The target is a bacterial iron-only hydrogenase system regulator, or possibly one domain of it, and the binder is a nanobody (VHH).

Target sequence: MDSRVSVISIIIKDEEAAGTVNELLHEFRQYIVGRMGIPYRERKVSIISVVLDAPGDVTSSLSGKLGMIDGVSAKTLTAKM

Starting nanobody: EVQLVESGGGLVQPGGSLRLSCAASGRAFRTNDMGWFRQAPGKGRELVASIKLLIGKTYYPDSVEGRFTISRDNAKRMVYLQMNSLRAEDTAVYYCAASYSLSRPSKAYYWGQGTQVTVSS

Modelled complex:
């Protein structure tokens, strides 16, 4: 039940998946403390780092859903507090 | 190879109902936007319903809104189209489709083989 701070690192290898990622992040917007994105044209990838303050099950749900999108990789690091 | 399989088509009288099913496998279920197109003889394919699998958001054109309902069962990798109050003009081959966005000018990445729906007295 306790909220924890996590960072989800997202790599979008397929440009067409970016809209889906952004829609999903919008659904979780109440938990997002901040985000940073880099459209890296040389390698044709986009990189997003998202900071969440959320219960563990919420963070796992977002991370899992991101991993279900073709062309998208996500890894989550949860701060020890 | 074949990643979307439709079923549930058939012959029905005007005013009747049918439920179409689409079973998805492989990458077709991972692009997140699934839906149904229909194609009447001599016409192009028309989007009649779509759903964003991860968030449940749906879209319907005016021609079918209120009569057709799309739904999903993500655990079974299934998408369904409930068609009520069917009319003769709904007669078409119905195709399941998948893409990142079916509402863009429009490249569905995956197509089923189609199921015939015929509405006739």
């Amino acid at each position: 039940m306790d909220s924890r701070v996590s960072v989800i690192s997202i790599i979008i290898k397929d440009e067409e998946a970016a809209g889906t990622v952004n829609e999903l992040l919008h659904e979780f917007r109440q938990y997002i403390v901040g985000r940073m994105g880099i459209p890296y044209r040389e390698r044709k990838v986009s990189i997003i780092s998202v900071v969440l303050d959320a219960p563990g099950d919420v963070t796992s749900s977002l991370s899992g859903k991101l991993g279900m999108i073709d062309g998208v990789s996500a890894k989550t690091l949860t701060a020890k507090m | 190879e074949v990643q979307l399989v439709e079923s549930g088509g058939g012959l029905v009288q005007p005013g009747g109902s049918l439920r179409l099913s689409c079973a998805a496998s492989g990458r077709a279920f991972r692009t997140n936007d699934m839906g149904w197109f229909r194609q009447a003889p001599g016409k192009g394919r028309e989007l009649v319903a779509s759903i964003k699998l991860l968030i449940g958001k749906t879209y319907y054109p005016d021609s079918v809104e209120g009569r057709f309902t799309i739904s999903r069962d993500n655990a079974k990798r299934m998408v369904y189209l409930q068609m009520n109050s069917l009319r003769a003009e709904d007669t078409a081959v119905y195709y399941c489709a998948a893409s990142y966005s079916l509402s863009r000018p429009s490249k569905a990445y995956y197509w089923g083989q189609g199921t015939q729906v015929t509405v006739s007295s």

The site on the target combines helical residues E16, A17, T20, E23, L24, E27, K65, G67 and M68 with loop residues D14, I69 and D70. Numbering runs sequentially along each chain, without an antibody scheme. Every complex described here is a computed model, and every binding outcome is predicted from those models rather than measured.

Each mutant is made from, and compared with, the working design: the best so far, initially the starting nanobody. All mutations fall in the binder's recognition loops, CDR1, CDR2 and CDR3.

## Mutant 1: positions 30, 32 and 109

What follows from changing R to M at position 30, N to S at 32 and Y to F at 109?

Prediction: The mutant scores far below the working design and has no reliable modeled placement. In the starting CDR1, R30 forms a salt bridge with target D70 and N32 rests against target T20. In CDR3, Y109 hydrogen-bonds to target E16. Methionine lacks the charge and phenylalanine the hydroxyl, but the three mutations' effects cannot be separated.

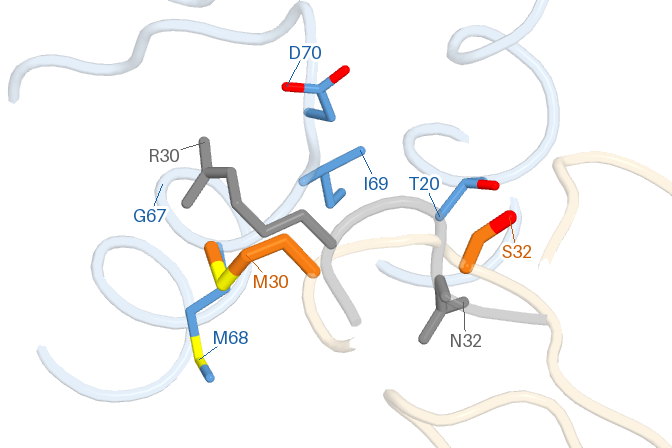
R to M at position 30 and N to S at 32 are overlaid on the earlier pose near target T20, M68 and D70, with old side chains gray, new ones orange and target residues blue. Each close-up shows one of several predicted models, with close polar atoms joined by dashes; the text follows the consensus of the predictions, so the two can differ.

## Mutant 2: positions 52, 54 and 104

How does the binder fare with K to R at position 52, L to I at 54 and R to N at 104?

Prediction: It comes out far behind, and its new contacts are uncertain. In CDR2, K52 pairs with target E23, while L54 lies against target K65, M68 and I69. R104 in CDR3 has no consistent partner. The CDR2 mutations preserve charge and hydrophobicity, so shape may matter, though losing a positive charge at 104 could also contribute.

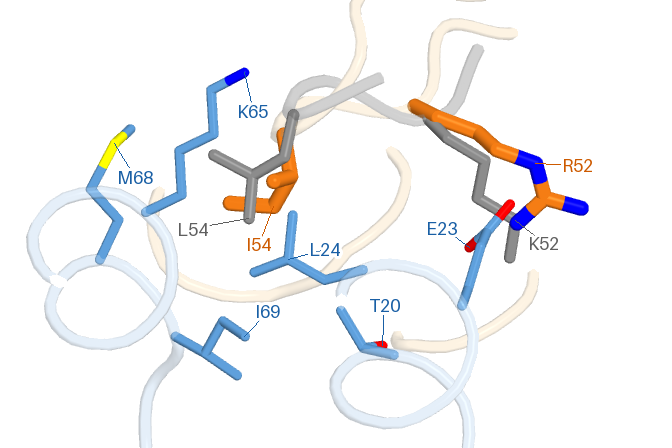
K to R at position 52 and L to I at 54 appear with target E23, K65, M68 and I69.

## Mutant 3: position 52

What does K to N at position 52 do alone?

Prediction: It underperforms badly in silico. Asparagine is short and neutral, so it cannot reproduce lysine's salt bridge to target E23. No dependable complex emerges, which suggests that this charge pair helps locate CDR2.

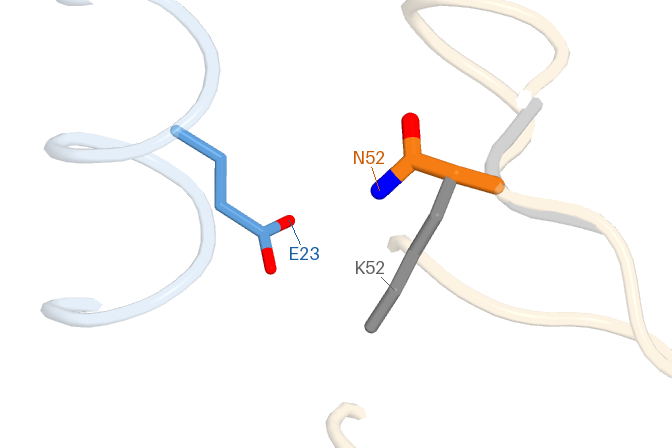
K to N at position 52 is overlaid on the earlier pose beside target E23.

## Mutant 4: position 30

Where does R to T at position 30 leave the binder?

Prediction: Far behind the working design, with its placement unresolved. Besides pairing with target D70, R30 hydrogen-bonds to the target backbone at G67 and lies against M68 and D70. Its own backbone also bonds to that of D70. Threonine could keep that last bond in principle, but probably lacks the reach and charge for the rest.

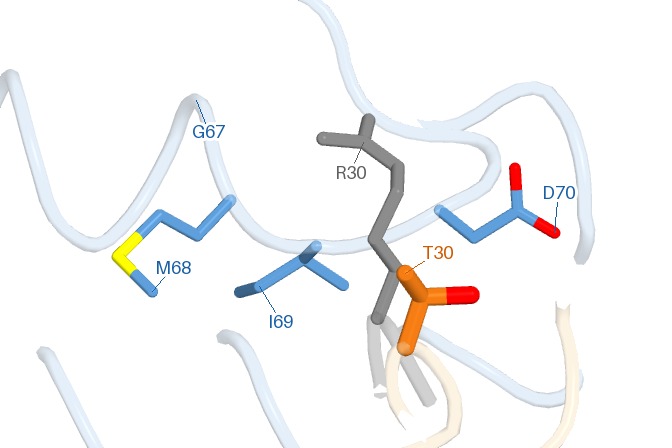
R to T at position 30 is shown with target G67, M68, I69 and D70.

## Mutant 5: positions 55, 100 and 109

What happens with I to Y at position 55, Y to L at 100 and Y to R at 109?

Prediction: The combination scores far below the working design, leaving no trustworthy contacts to inspect. Beforehand, I55 in CDR2 touches target E27. Y100 in CDR3 lies against target D14, E16 and A17 and hydrogen-bonds to D14 and the D70 backbone. Losing that ring, adding bulk at 55 or replacing the Y109 bond to target E16 could each contribute.

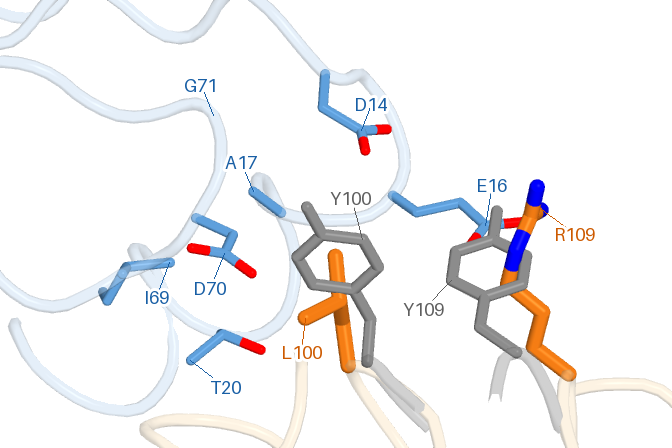
Y to L at position 100 and Y to R at 109 appear with target D14, E16, A17 and D70.

## Mutant 6: positions 27, 55 and 100

How do R to N at position 27, I to Y at 55 and Y to E at 100 perform together?

Prediction: They underperform by a wide margin, and the model finds no convincing arrangement. Asparagine gives up the salt bridge from R27 in CDR1 to target D70, and tyrosine adds bulk beside target E27. Glutamate puts a negative charge where Y100 meets target D14 and E16. Repulsion is plausible, although this mutant does not isolate it.

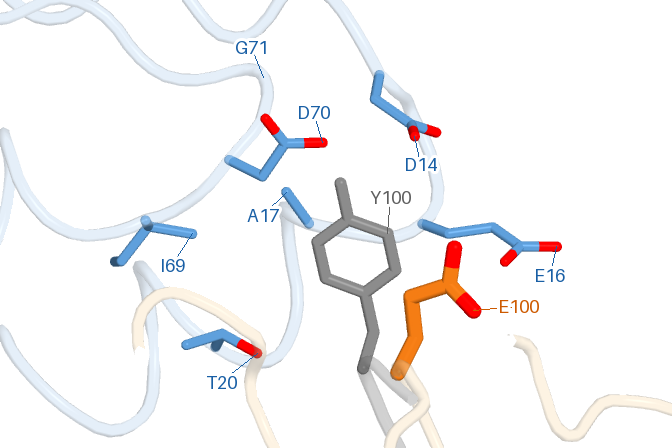
Y to E at position 100 is overlaid on the earlier pose near target D14, E16, A17 and D70.

## Mutant 7: positions 27, 100 and 109

What happens with R to K at position 27, Y to F at 100 and Y to R at 109?

Prediction: This mutant outperforms the working design in silico and replaces it, so all three mutations carry forward. K27 still touches target D70 but loses the salt bridge. F100 gives up tyrosine's hydrogen bonds and rests against target E16, A17 and D70. Where Y109 offers a hydrogen bond to target E16, R109 forms salt bridges with D14 and E16.

A reasonable inference is that arginine suits this acidic patch while phenylalanine preserves the ring packing, though no mutation earns sole credit. R109 also occurs in mutant 5, a reminder that a combination's result need not apply to each part.

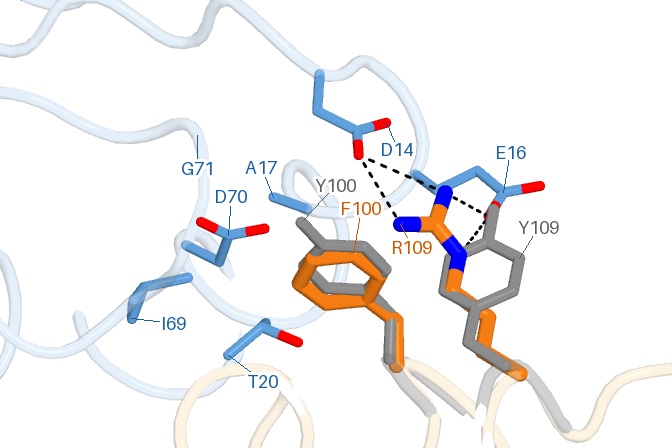
Y to F at position 100 and Y to R at 109 appear with target D14, E16, A17 and D70.

## Mutant 8: position 32

What is the effect of N to Y at position 32?

Prediction: The mutant comes out far behind. The small N32 side chain sits against target T20, and a large ring may crowd that spot. With no credible placement for the mutant, crowding remains an inference.

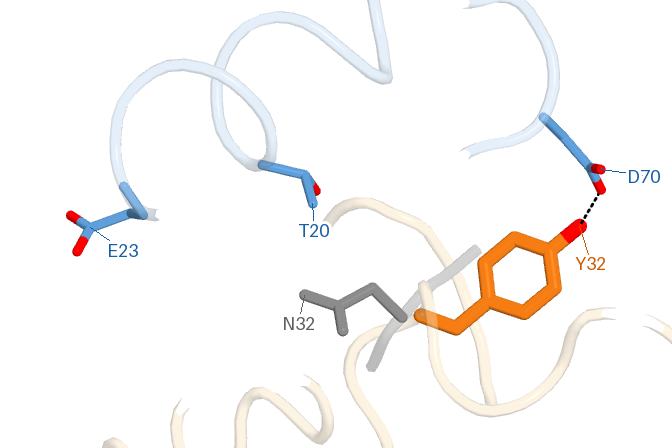
N to Y at position 32 is shown with target T20, E23 and D70.

## Mutant 9: position 52

How does K to H at position 52 compare?

Prediction: It scores far below the working design and yields no clear binding geometry. K52 both lies against target E23 and pairs with its charge. Histidine is shorter and mostly uncharged at neutral pH, so it probably shares asparagine's shortcomings here.

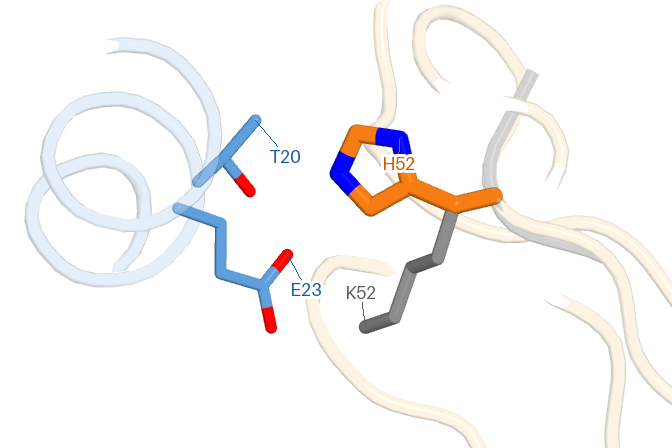
K to H at position 52 is overlaid on the earlier pose near target T20 and E23.

## Mutant 10: position 32

What comes of N to R at position 32?

Prediction: The binder underperforms heavily in silico, and its contacts cannot be assigned. Positive charge might seem suited to an acidic target, but N32's partner is the neutral target T20. Like tyrosine, arginine may be too large for the space.

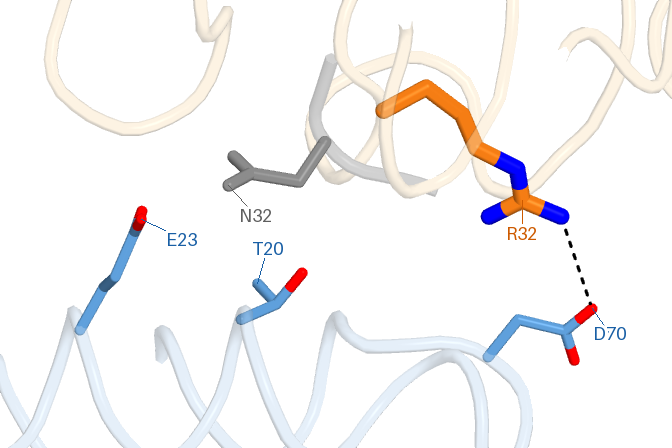
N to R at position 32 is shown with target T20, E23 and D70.

## Mutant 11: position 30

How does the binder respond to R to I at position 30?

Prediction: It falls far behind, with no well-defined complex. In the working design, R30 hydrogen-bonds to the target backbone at G67, M68 and I69 and keeps its links to D70. Isoleucine's side chain offers neither charge nor hydrogen-bond donors. Together with the threonine result, this points to a need for arginine's long, polar reach.

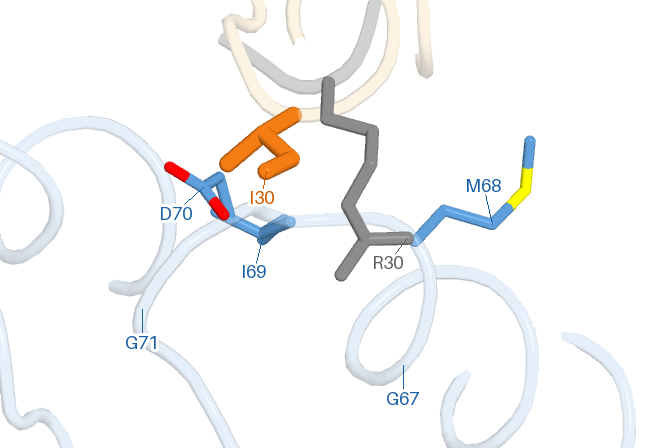
R to I at position 30 is overlaid on the earlier pose beside target G67, M68, I69 and D70.

## Mutant 12: position 32

What comes of N to P at position 32?

Prediction: The mutant comes out ahead and becomes the working design. P32 rests against target T20, as asparagine does, while the binder's R30 loses its hydrogen bond to the target M68 backbone. These contacts do not explain the gain. Proline is compact, unlike tyrosine and arginine, and its restricted backbone may steady CDR1.

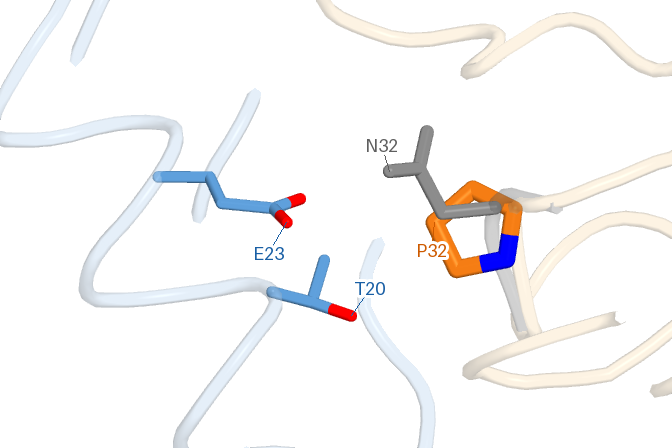
N to P at position 32 is shown with target T20 and E23.

## Mutant 13: position 100

What does F to Y at position 100, restoring the starting residue, do?

Prediction: It scores far below the working design, and its placement is uncertain. The mutation adds only a hydroxyl to the ring lying against target E16, A17 and D70. Tyrosine makes hydrogen bonds here in the starting design, so the penalty seems to depend on context. Perhaps the hydroxyl now interferes with the binder's R109 at target D14.

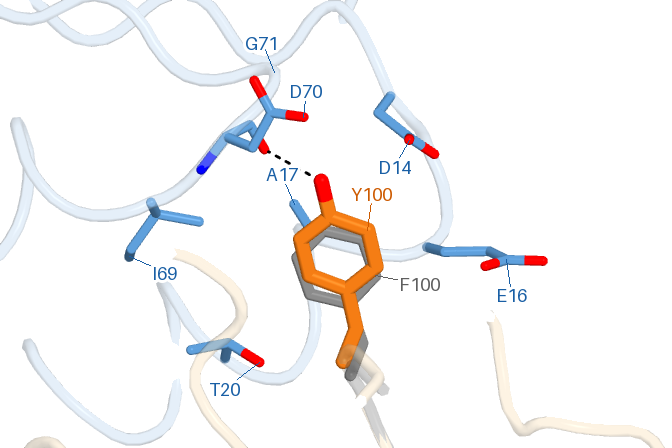
F to Y at position 100 appears with target D14, E16, A17 and D70.

## Mutant 14: position 100

Where does F to R at position 100 leave the binder?

Prediction: Far behind in the prediction, without a dependable fit. Arginine could in principle pair with target E16 or D70. However, F100 also covers the nonpolar target A17, and a flexible, charged side chain may be a poor substitute for its ring.

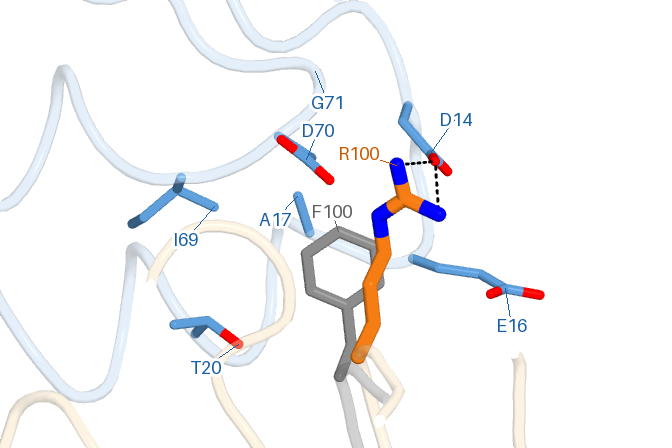
F to R at position 100 appears with target D14, E16, A17 and D70.

## Mutant 15: position 109

What is the effect of R to H at position 109?

Prediction: The mutant underperforms sharply in silico, and no reliable interface emerges. R109 forms salt bridges with target D14 and E16, and histidine probably has too little length and charge to span them.

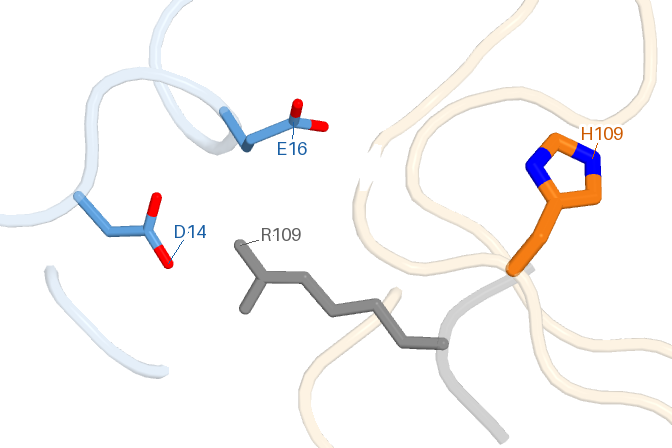
R to H at position 109 is shown with target D14 and E16.

## Mutant 16: positions 27, 100 and 109

How do K to R at position 27, F to H at 100 and R to K at 109 fare?

Prediction: Together they score far below the working design, with contacts left unresolved. Position 27, beside target D70, regains its starting residue. Histidine brings a smaller, more polar ring toward target A17, and lysine lacks the broad charged group that arginine presents to target D14 and E16. Either could be costly, but neither is tested alone.

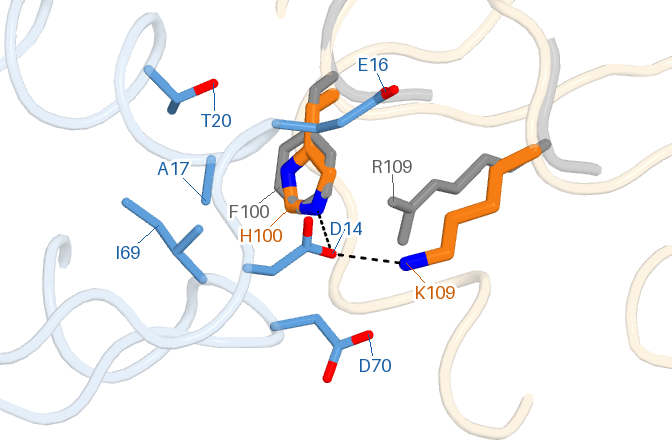
F to H at position 100 and R to K at 109 appear with target D14, E16, A17 and D70.

## Mutant 17: positions 52, 54 and 100

What follows from K to R at position 52, L to I at 54 and F to W at 100?

Prediction: The mutant comes out far behind and cannot be placed with confidence. Each mutation keeps its chemical class but reshapes a contact: 52 with target E23, 54 with K65, M68 and I69, and 100 with E16, A17 and D70. The same CDR2 pair occurs in mutant 2, which casts suspicion on it and leaves tryptophan's own effect unknown.

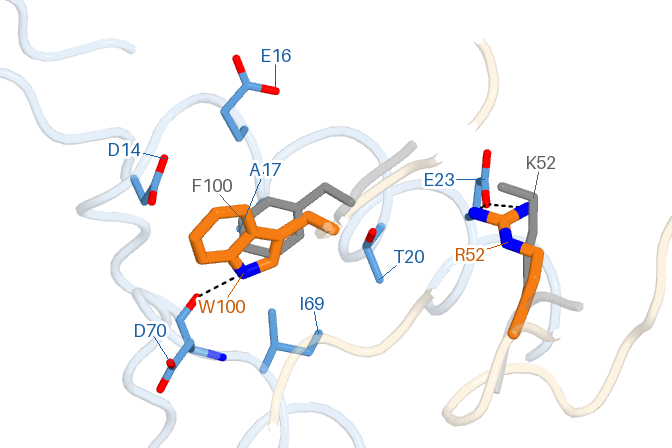
F to W at position 100 and K to R at 52 appear with target E16, A17, E23 and D70.

## What the predictions favor

The best design is mutant 12, which carries R to K at position 27, N to P at 32, Y to F at 100 and Y to R at 109. It scores far above the start in silico, and its predicted interface is moderately confident.

Final nanobody: EVQLVESGGGLVQPGGSLRLSCAASGKAFRTPDMGWFRQAPGKGRELVASIKLLIGKTYYPDSVEGRFTISRDNAKRMVYLQMNSLRAEDTAVYYCAASFSLSRPSKARYWGQGTQVTVSS

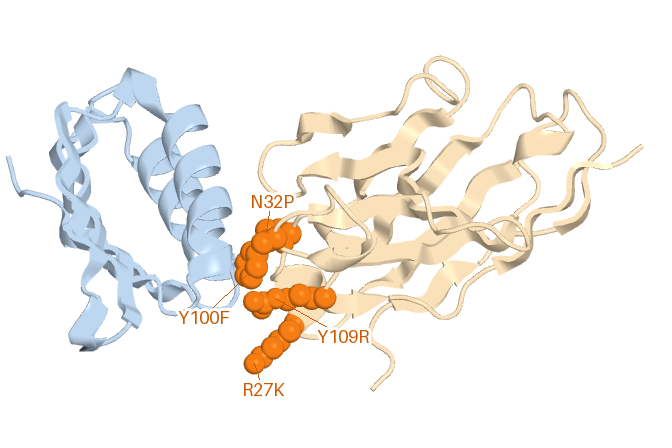
The whole final complex shows the target in pale blue and the binder in pale orange, with side chains that differ from the start as orange spheres.

The predictions favor long, positive binder side chains aimed at particular target acids: R30 at D70 and the neighboring backbone, K52 at E23, and R109 at D14 and E16. They also favor phenylalanine's nonpolar ring at 100, against target E16, A17 and D70, and a compact proline at 32, against target T20.

Supporting contacts come from binder K27 on target D70, F29 on M68, L54 on K65, M68 and I69, and I55 on L24 and E27. None of these binder positions is mutated alone, so their preferences are less certain.

The predictions argue against shorter, uncharged residues at 30, 52 and 109, bulky ones at 32, and tyrosine at 100 in the final setting. They also discourage adding positive charge simply because the site is acidic: arginine at either 32 or 100 comes out far behind.